Reading the interface between a nanobody and a possible helicase

The target is a possible helicase from Nocardiaceae, and the sequence used here may be just one of its domains.

Target sequence: MWSDDDAPLPAITRTDSKRRRMLAEIAAYREQHGNALVPANYVNADGEQVGQWLYRAVKKWRADALPEDERRPLAALGVSPGPRPRGPRTAA

The site is mostly helical. One stretch of the target runs from R20 to Q32, mixing charged residues with L23, A24, A27 and A28, while another contributes D69, R72, P73, A76 and L77. The binder is a nanobody, numbered sequentially along its chain, as is the target.

Starting nanobody: QVQLVESGGGLVQAGGSLRLSCGASGTIFNKIFQGWYRQASGKQRELVASITENGNTNYADSVKGRFTISRDNAKNTVYLQMNSLKPEDTAVYYCKAIALYDDDVEEYWGQGTQVTVSS

Predicted structure:
């Protein structure tokens, strides 16, 4: 996945550019709402699925699969993996 | 070490306009959020307008349609255009920047500029 609009980022992967944009949206959400509880269906003005991105990051965090350099900025913005996991709604 | 500096505040009659500017004493890299806040006497500081790294803006309901945030990346400056000013807009206005620095989030505040709107 990539975007031609980000052509002036020669030394940085497109994943790092997207991560910075998502962190910016989470920061804005916190400043507007007083918390970082971004709804899973939250979409920004450009149509980017910020809520789903954060949901996936938190899921990786709960599974000890999120690298420290990705966890630390989220924690600084007030995101946590939460002490209460989602209920087993899909118990098979 | 790096400080944000607001300018452009002052006394203005109701219905008038002001443009606030927010510069920095040095370079702040990787800014992800910039915003304007205000604090009226005896009240909590509130977010008035914001702009993210990708250019998305947001406004408090009380100023929507009257205030416009913008930035000039070449001058490293953020602006707040304030039109149709009302006495209830009287406050100290602060700018804020949030940046990613190494593994941390850094927050920068200005010292504030007074805006007084007379009836």
């Amino acid at each position: 996945m990539w975007s031609d609009d980000d052509a002036p980022l020669p030394a940085i992967t497109r994943t790092d550019s997207k991560r910075r944009r998502m962190l910016a949206e989470i920061a804005a959400y916190r400043e507007q709402h007083g918390n970082a509880l971004v709804p899973a269906n939250y979409v920004n003005a450009d149509g980017e699925q910020v809520g789903q991105w954060l949901y996936r990051a938190v899921k990786k965090w709960r599974a000890d699969a999120l690298p420290e350099d990705e966890r630390r900025p989220l924690a600084a913005l007030g995101v946590s993996p939460g002490p209460r996991p989602r209920g087993p709604r899909t118990a098979a | 070490q790096v400080q944000l500096v607001e300018s452009g505040g002052g006394l203005v009659q109701a219905g008038g306009s002001l443009r606030l500017s927010c510069g920095a004493s040095g370079t702040i890299f990787n800014k992800i959020f910039q915003g304007w806040y205000r604090q009226a006497s005896g009240k909590q500081r509130e977010l008035v307008a914001s702009i993210t790294e990708n250019g998305n803006t947001n406004y408090a309901d009380s100023v929507k349609g009257r205030f416009t945030i913008s930035r000039d990346n070449a001058k490293n400056t953020v602006y707040l255009q304030m039109n149709s000013l009302k006495p209830e807009d009287t406050a100290v206005y602060y700018c804020k920047a949030i940046a990613l620095y190494d593994d941390d989030v850094e927050e920068y505040w200005g010292q504030g500029t007074q805006v007084t709107v007379s009836s």

Every structure and binding outcome here is computed, and none is measured. Each design is compared with the reference, the best design up to that point, beginning with the starting nanobody. Substitutions always refer to the binder.

What happens with I32->E/S50->T/I98->M/D103->F? Predicted affinity falls steeply, and no reliable pose emerges. In the reference, binder I32 in CDR1 rests against target L23 and A24, S50 grazes target Q32, and I98 and D103 in CDR3 meet target E31 and R72. Placing a charge beside a nonpolar patch could be costly, but the substitutions cannot be judged separately.

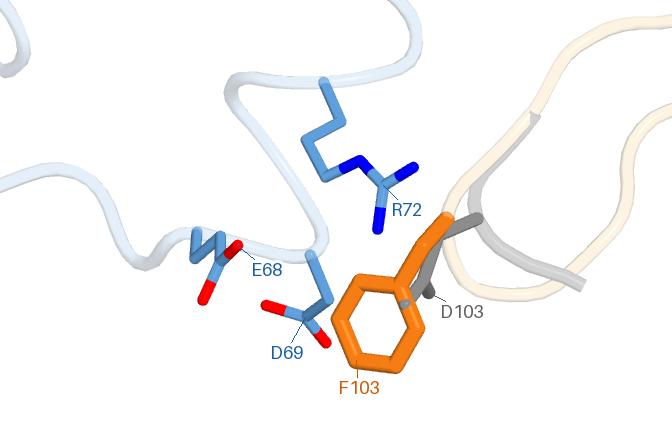
D103->F beside target E68, D69 and R72, with the old side chain gray, the new one orange and target residues blue. Throughout, dashed lines are the polar contacts of just the one model drawn; the text counts only contacts that most of the models share.

How does F33->S/T52->G/D104->N/E107->R fare? It ranks far lower in predicted binding, also without a dependable pose. Binder F33 had covered target A27, A28 and E31, and T52 had touched target A24. CDR3 residues D104 and E107 had formed salt bridges with target R72 and R30. Shrinking the first pair and removing both negative charges plausibly takes away too much support.

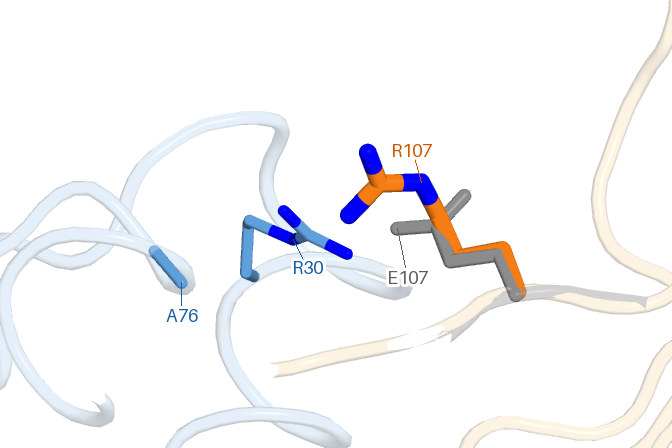
E107->R laid onto the reference pose, with target R30 and A76.

What does I98->Q do alone? The design comes out far behind in the prediction, which cannot settle on a complex. Binder I98 had lain against target E31. Glutamine might seem a reasonable partner for glutamate, but the result suggests that this spot needs isoleucine's branched, nonpolar shape.

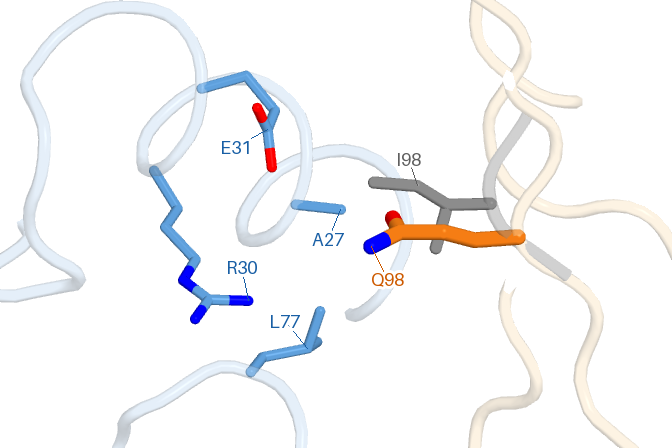
I98->Q among target A27, R30, E31 and L77.

What about N30->G in CDR1? Predicted affinity rises sharply, and this becomes the reference. Binder N30 had no lasting contact, whereas the glycine backbone hydrogen-bonds to target R20. In CDR3, L100 and D102 gain backbone hydrogen bonds to target R20 and R72, and D103 trades its packing against R72 for a salt bridge with target R19. Binder I32 loses touch with target L23. Glycine's small size and flexibility probably let the loops seat differently.

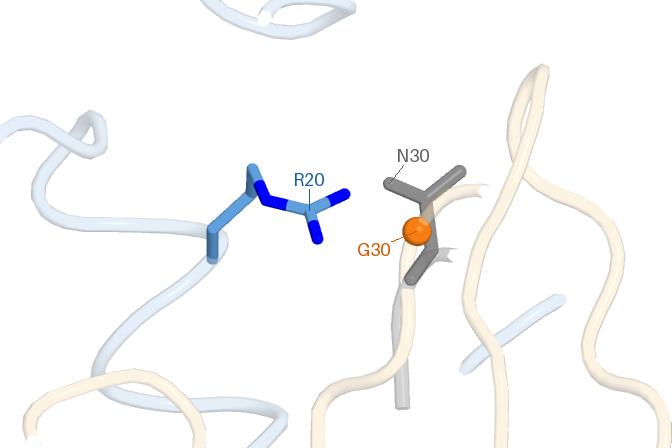
N30->G next to target R20.

Where does K31->V/N56->R/V105->I/E107->F land? It comes out ahead in the prediction and takes over as the reference. Binder R56 in CDR2 forms a salt bridge with target E25, replacing a hydrogen bond to target D46. F107 lies against target R30, giving up a salt bridge there but also removing a negative charge near target E31. I105 keeps valine's contacts with target P73, A76 and L77, and V31, like the lysine, only brushes target R20. The new charge pair and the relieved repulsion may both help.

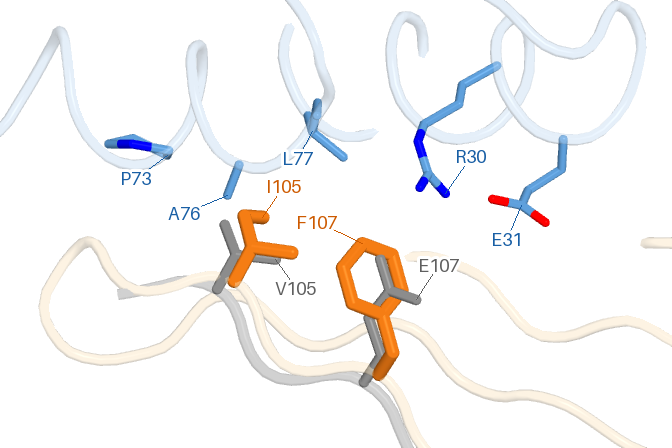
V105->I/E107->F with target R30, E31, P73, A76 and L77.

What is the effect of D103->S? Predicted affinity is about unchanged, so the reference stays. Binder D103 had paired with target R19 and bonded through its backbone to target R72, but sat near the like charge of target D69. In a shifted pose, serine loses the R19 and R72 bonds and hydrogen-bonds to the D69 backbone. The gains and losses appear to cancel.

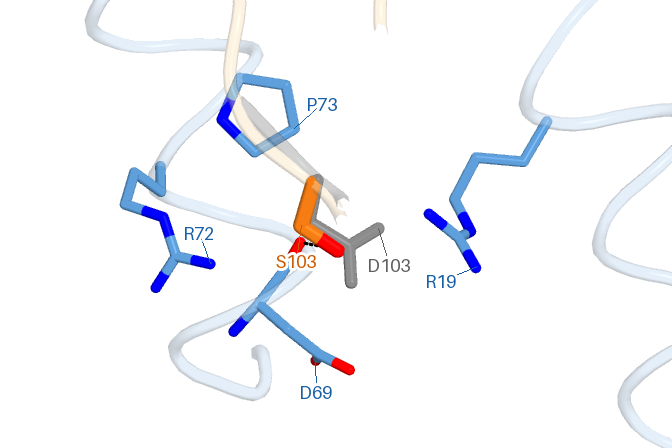
D103->S with target R19, D69, R72 and P73.

How does F29->W/E53->I/G55->S/I105->V compare? It ranks level in the prediction and is not kept. The pose shifts, and binder W29 reaches target P8 and P10, where phenylalanine had no stable contact. I53 exchanges a salt bridge with target R20 for packing against R20 and A24. V105 falls short of target L77, and position 55 remains uninvolved. The added nonpolar contacts may merely offset what is lost.

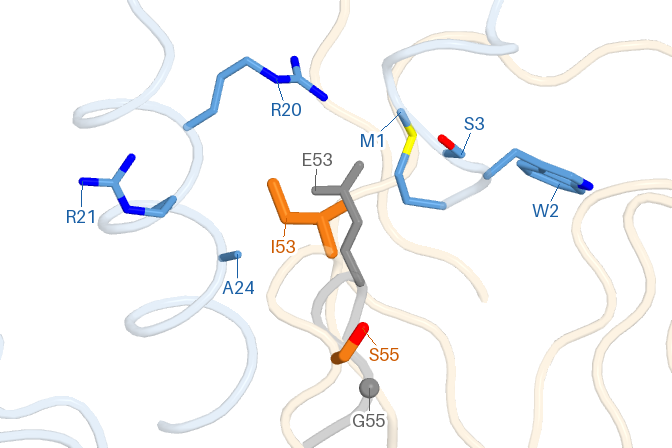
E53->I/G55->S near target R20, R21 and A24 and the target's N-terminal residues.

What follows from G30->W/N58->G/D103->E/I105->L? Predicted affinity falls a long way. Binder W30 touches target I12 and R20, but the backbone hydrogen bonds to R20 from positions 30 and 100 disappear. G58 loses asparagine's hydrogen bond to target Q32. E103 still pairs with target R19 yet approaches the negative charge of target D16, while L105 keeps the same partners. Bulk at position 30 is a plausible culprit, given what glycine did alone.

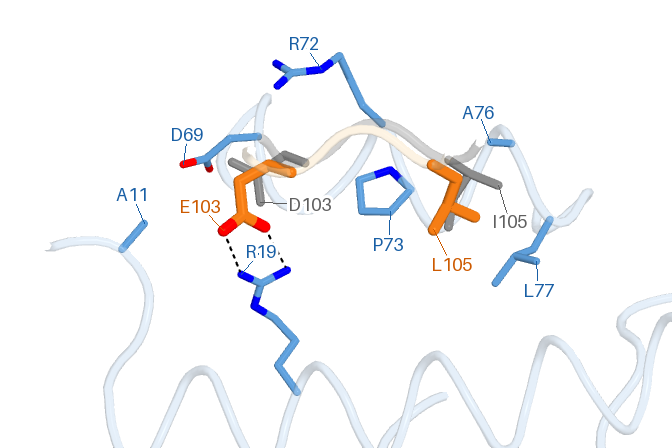
D103->E/I105->L with target R19, D69, R72, P73, A76 and L77.

How does the CDR3 set Y101->F/D103->G/D104->N/I105->G perform? It finishes far behind in the prediction. Binder G105 only skims target A76, leaving the nonpolar patch that isoleucine covered largely bare. G103 loses the salt bridge with target R19, N104 reduces the one with target R72 to a hydrogen bond, and position 101 moves from target I12 to L9. Two new glycines may also leave the loop too flexible.

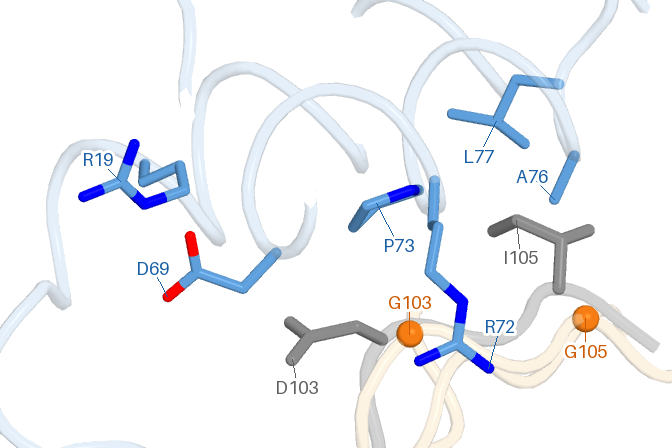
D103->G/I105->G with target R19, D69, R72, P73, A76 and L77.

What comes of F29->T/F33->Y/N58->T/D102->N? Predicted affinity holds roughly steady, and the reference is retained. Binder Y33 keeps a ring against target A28 and E31 and adds A27. N102 preserves the hydrogen bond to target R72, which uses the backbone and so need not depend on aspartate. T58 gives up the hydrogen bond to target Q32, and position 29 still makes no lasting contact.

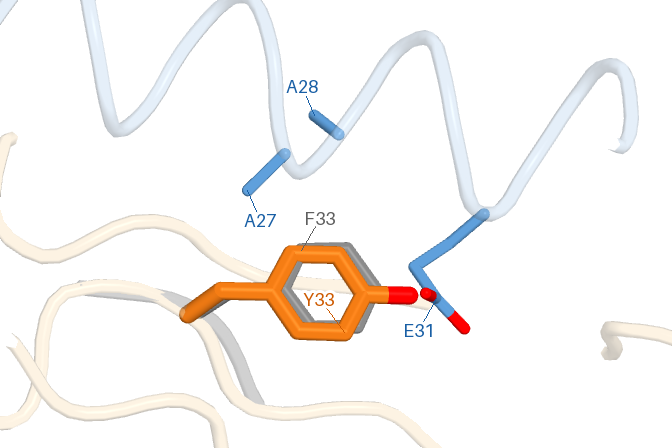
F33->Y against target A27, A28 and E31.

Where does I32->V/N54->T/D103->G/F107->L rank? It ranks much lower in predicted binding. Binder V32 still meets target A24, and position 54 stays out of the interface. However, L107 loses the contact that phenylalanine made with target R30, and G103 gives up its bonds to target R19 and R72. Unlike serine, glycine offers no hydrogen bond to target D69 in return, which may contribute.

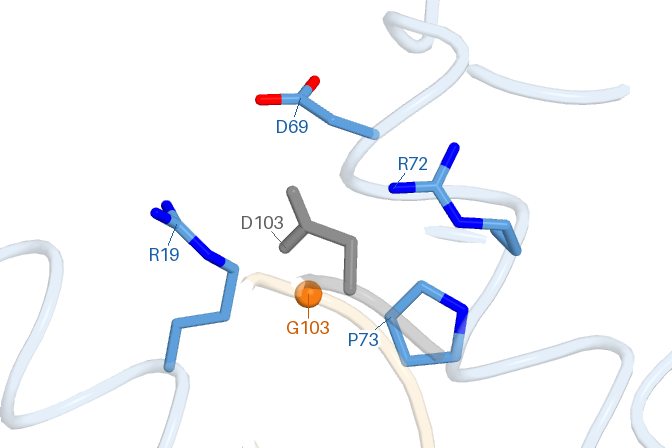
D103->G with target R19, D69, R72 and P73.

What does the prediction make of I32->T/G55->Y/Y101->R/F107->H? Predicted affinity falls heavily. Binder T32 stays on target A24 and Y55 finds no partner. R101 loses tyrosine's contact with target I12, and H107 leaves target R30, only grazing E31. The pose shifts, and the backbone bonds from binder D102 and D103 to target R72 vanish. More polar side chains seem to hold these surfaces poorly, though no single cause is isolated.

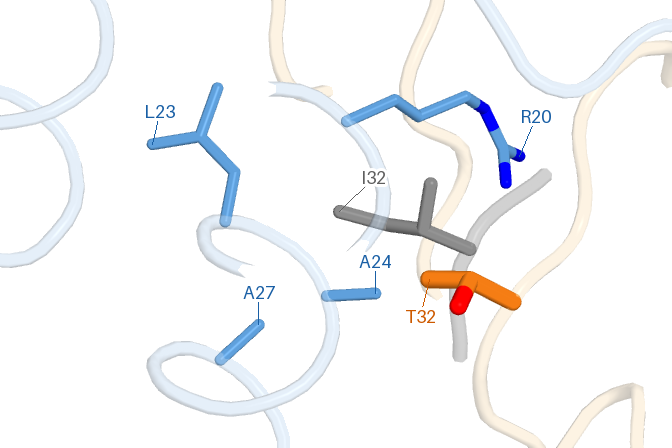
I32->T with target R20, L23, A24 and A27.

How does I32->Q/E53->Y/R56->F/N58->Y turn out? It trails the reference by a wide margin in the prediction. Binder Q32 still touches target A24. The new CDR2 rings all find surfaces: Y53 on target R21 and A24, F56 on target A45, and Y58 on target Q32. But the salt bridges to target R20 and E25 and the hydrogen bond to target Q32 are gone, and the shifted pose loses backbone bonds to target R20 and R72. Aromatic contact apparently cannot replace this polar network.

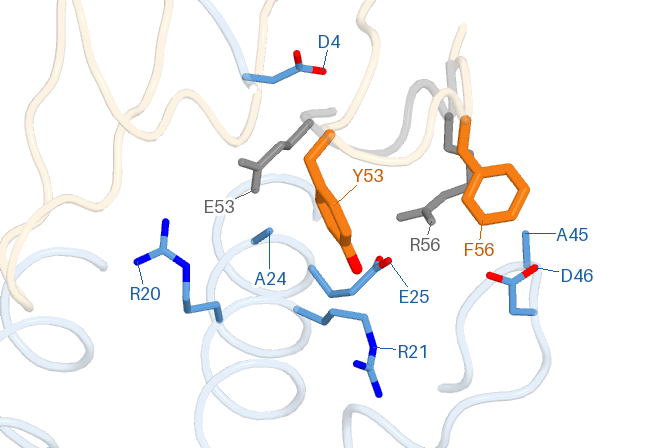
E53->Y/R56->F with target R20, R21, A24, E25, A45 and D46.

What does L100->K do by itself? Predicted affinity falls markedly. Binder L100 in CDR3 had nestled among target R20, L23 and P73, with a backbone bond to R20. Lysine retains only L23. Nearby, binder D102 and D103 lose their backbone bonds to target R72, and D103 switches its salt bridge from target R19 to R72. A positive charge probably fits poorly in a partly nonpolar spot beside an arginine.

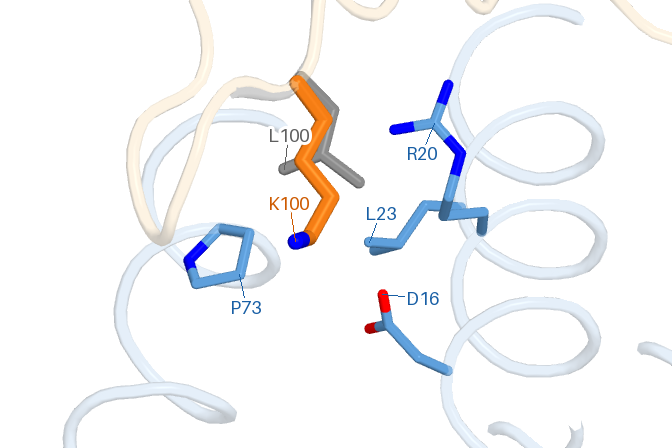
L100->K with target D16, R20, L23 and P73.

What about I32->L/I98->N/D103->K/F107->M? The design ranks far lower in the prediction and yields no trustworthy pose. The replaced residues had engaged target A24, E31, R19 and R30, respectively. Binder N98 echoes the polar change that was damaging alone, and K103 brings a positive charge near target R19 and R72. Either could matter, but without a pose the new contacts cannot be read.

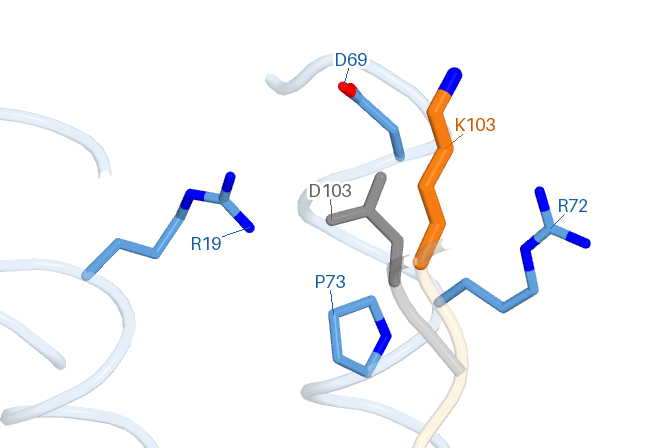
D103->K with target R19, D69, R72 and P73.

How does T52->I/N54->S/D103->S/E106->D fare? It comes out ahead in the prediction and becomes the reference. Binder I52 in CDR2 rests against target A24 and E25, where threonine only brushed target A28. S103 gives up the salt bridge with target R19 and hydrogen-bonds to the target D69 backbone, this time keeping its own backbone bond to target R72. Positions 54 and 106 make no lasting contact before or after. Since D103->S was neutral alone, the larger nonpolar side chain at 52 is a likely contributor, though it is not tested separately.

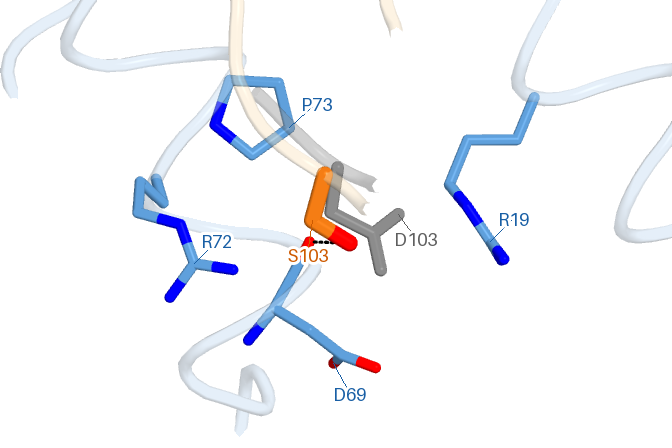
D103->S with target R19, D69, R72 and P73.

This design is the best overall, ranking far above the start in predicted binding, with a confidently modelled interface. It carries N30->G/K31->V/T52->I/N54->S/N56->R/D103->S/V105->I/E106->D/E107->F.

Final nanobody: QVQLVESGGGLVQAGGSLRLSCGASGTIFGVIFQGWYRQASGKQRELVASIIESGRTNYADSVKGRFTISRDNAKNTVYLQMNSLKPEDTAVYYCKAIALYDSDIDFYWGQGTQVTVSS

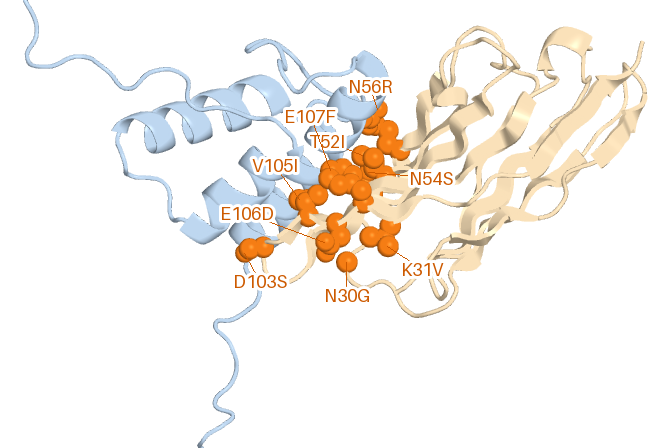
The whole final complex, with the target pale blue, the binder pale orange and side chains that differ from the start as orange spheres.

The predictions favor a binder that combines nonpolar cover of the target's helices with backbone hydrogen bonds to target R20 and R72. The firmest evidence, from single substitutions, supports glycine at binder position 30 near target R20, isoleucine at 98 against target E31, and leucine at 100 against target R20 and L23. Combined substitutions also point to isoleucine at 32 and 52 around target A24, an aromatic ring at 33, a branched nonpolar residue at 105 over target P73, A76 and L77, and phenylalanine at 107 on target R30.

Around these, the favored design pairs binder E53, R56, K96 and D104 with target R20, E25, E31 and R72, respectively, while framework Y37 and L47 also meet target E31. Position 103 accepts aspartate or serine. The predictions argue against a polar residue at 98 or a positive charge at 100 and, less directly, against bulk at 30, glycine at 103 or 105, and trading the CDR2 salt bridges together for aromatic rings.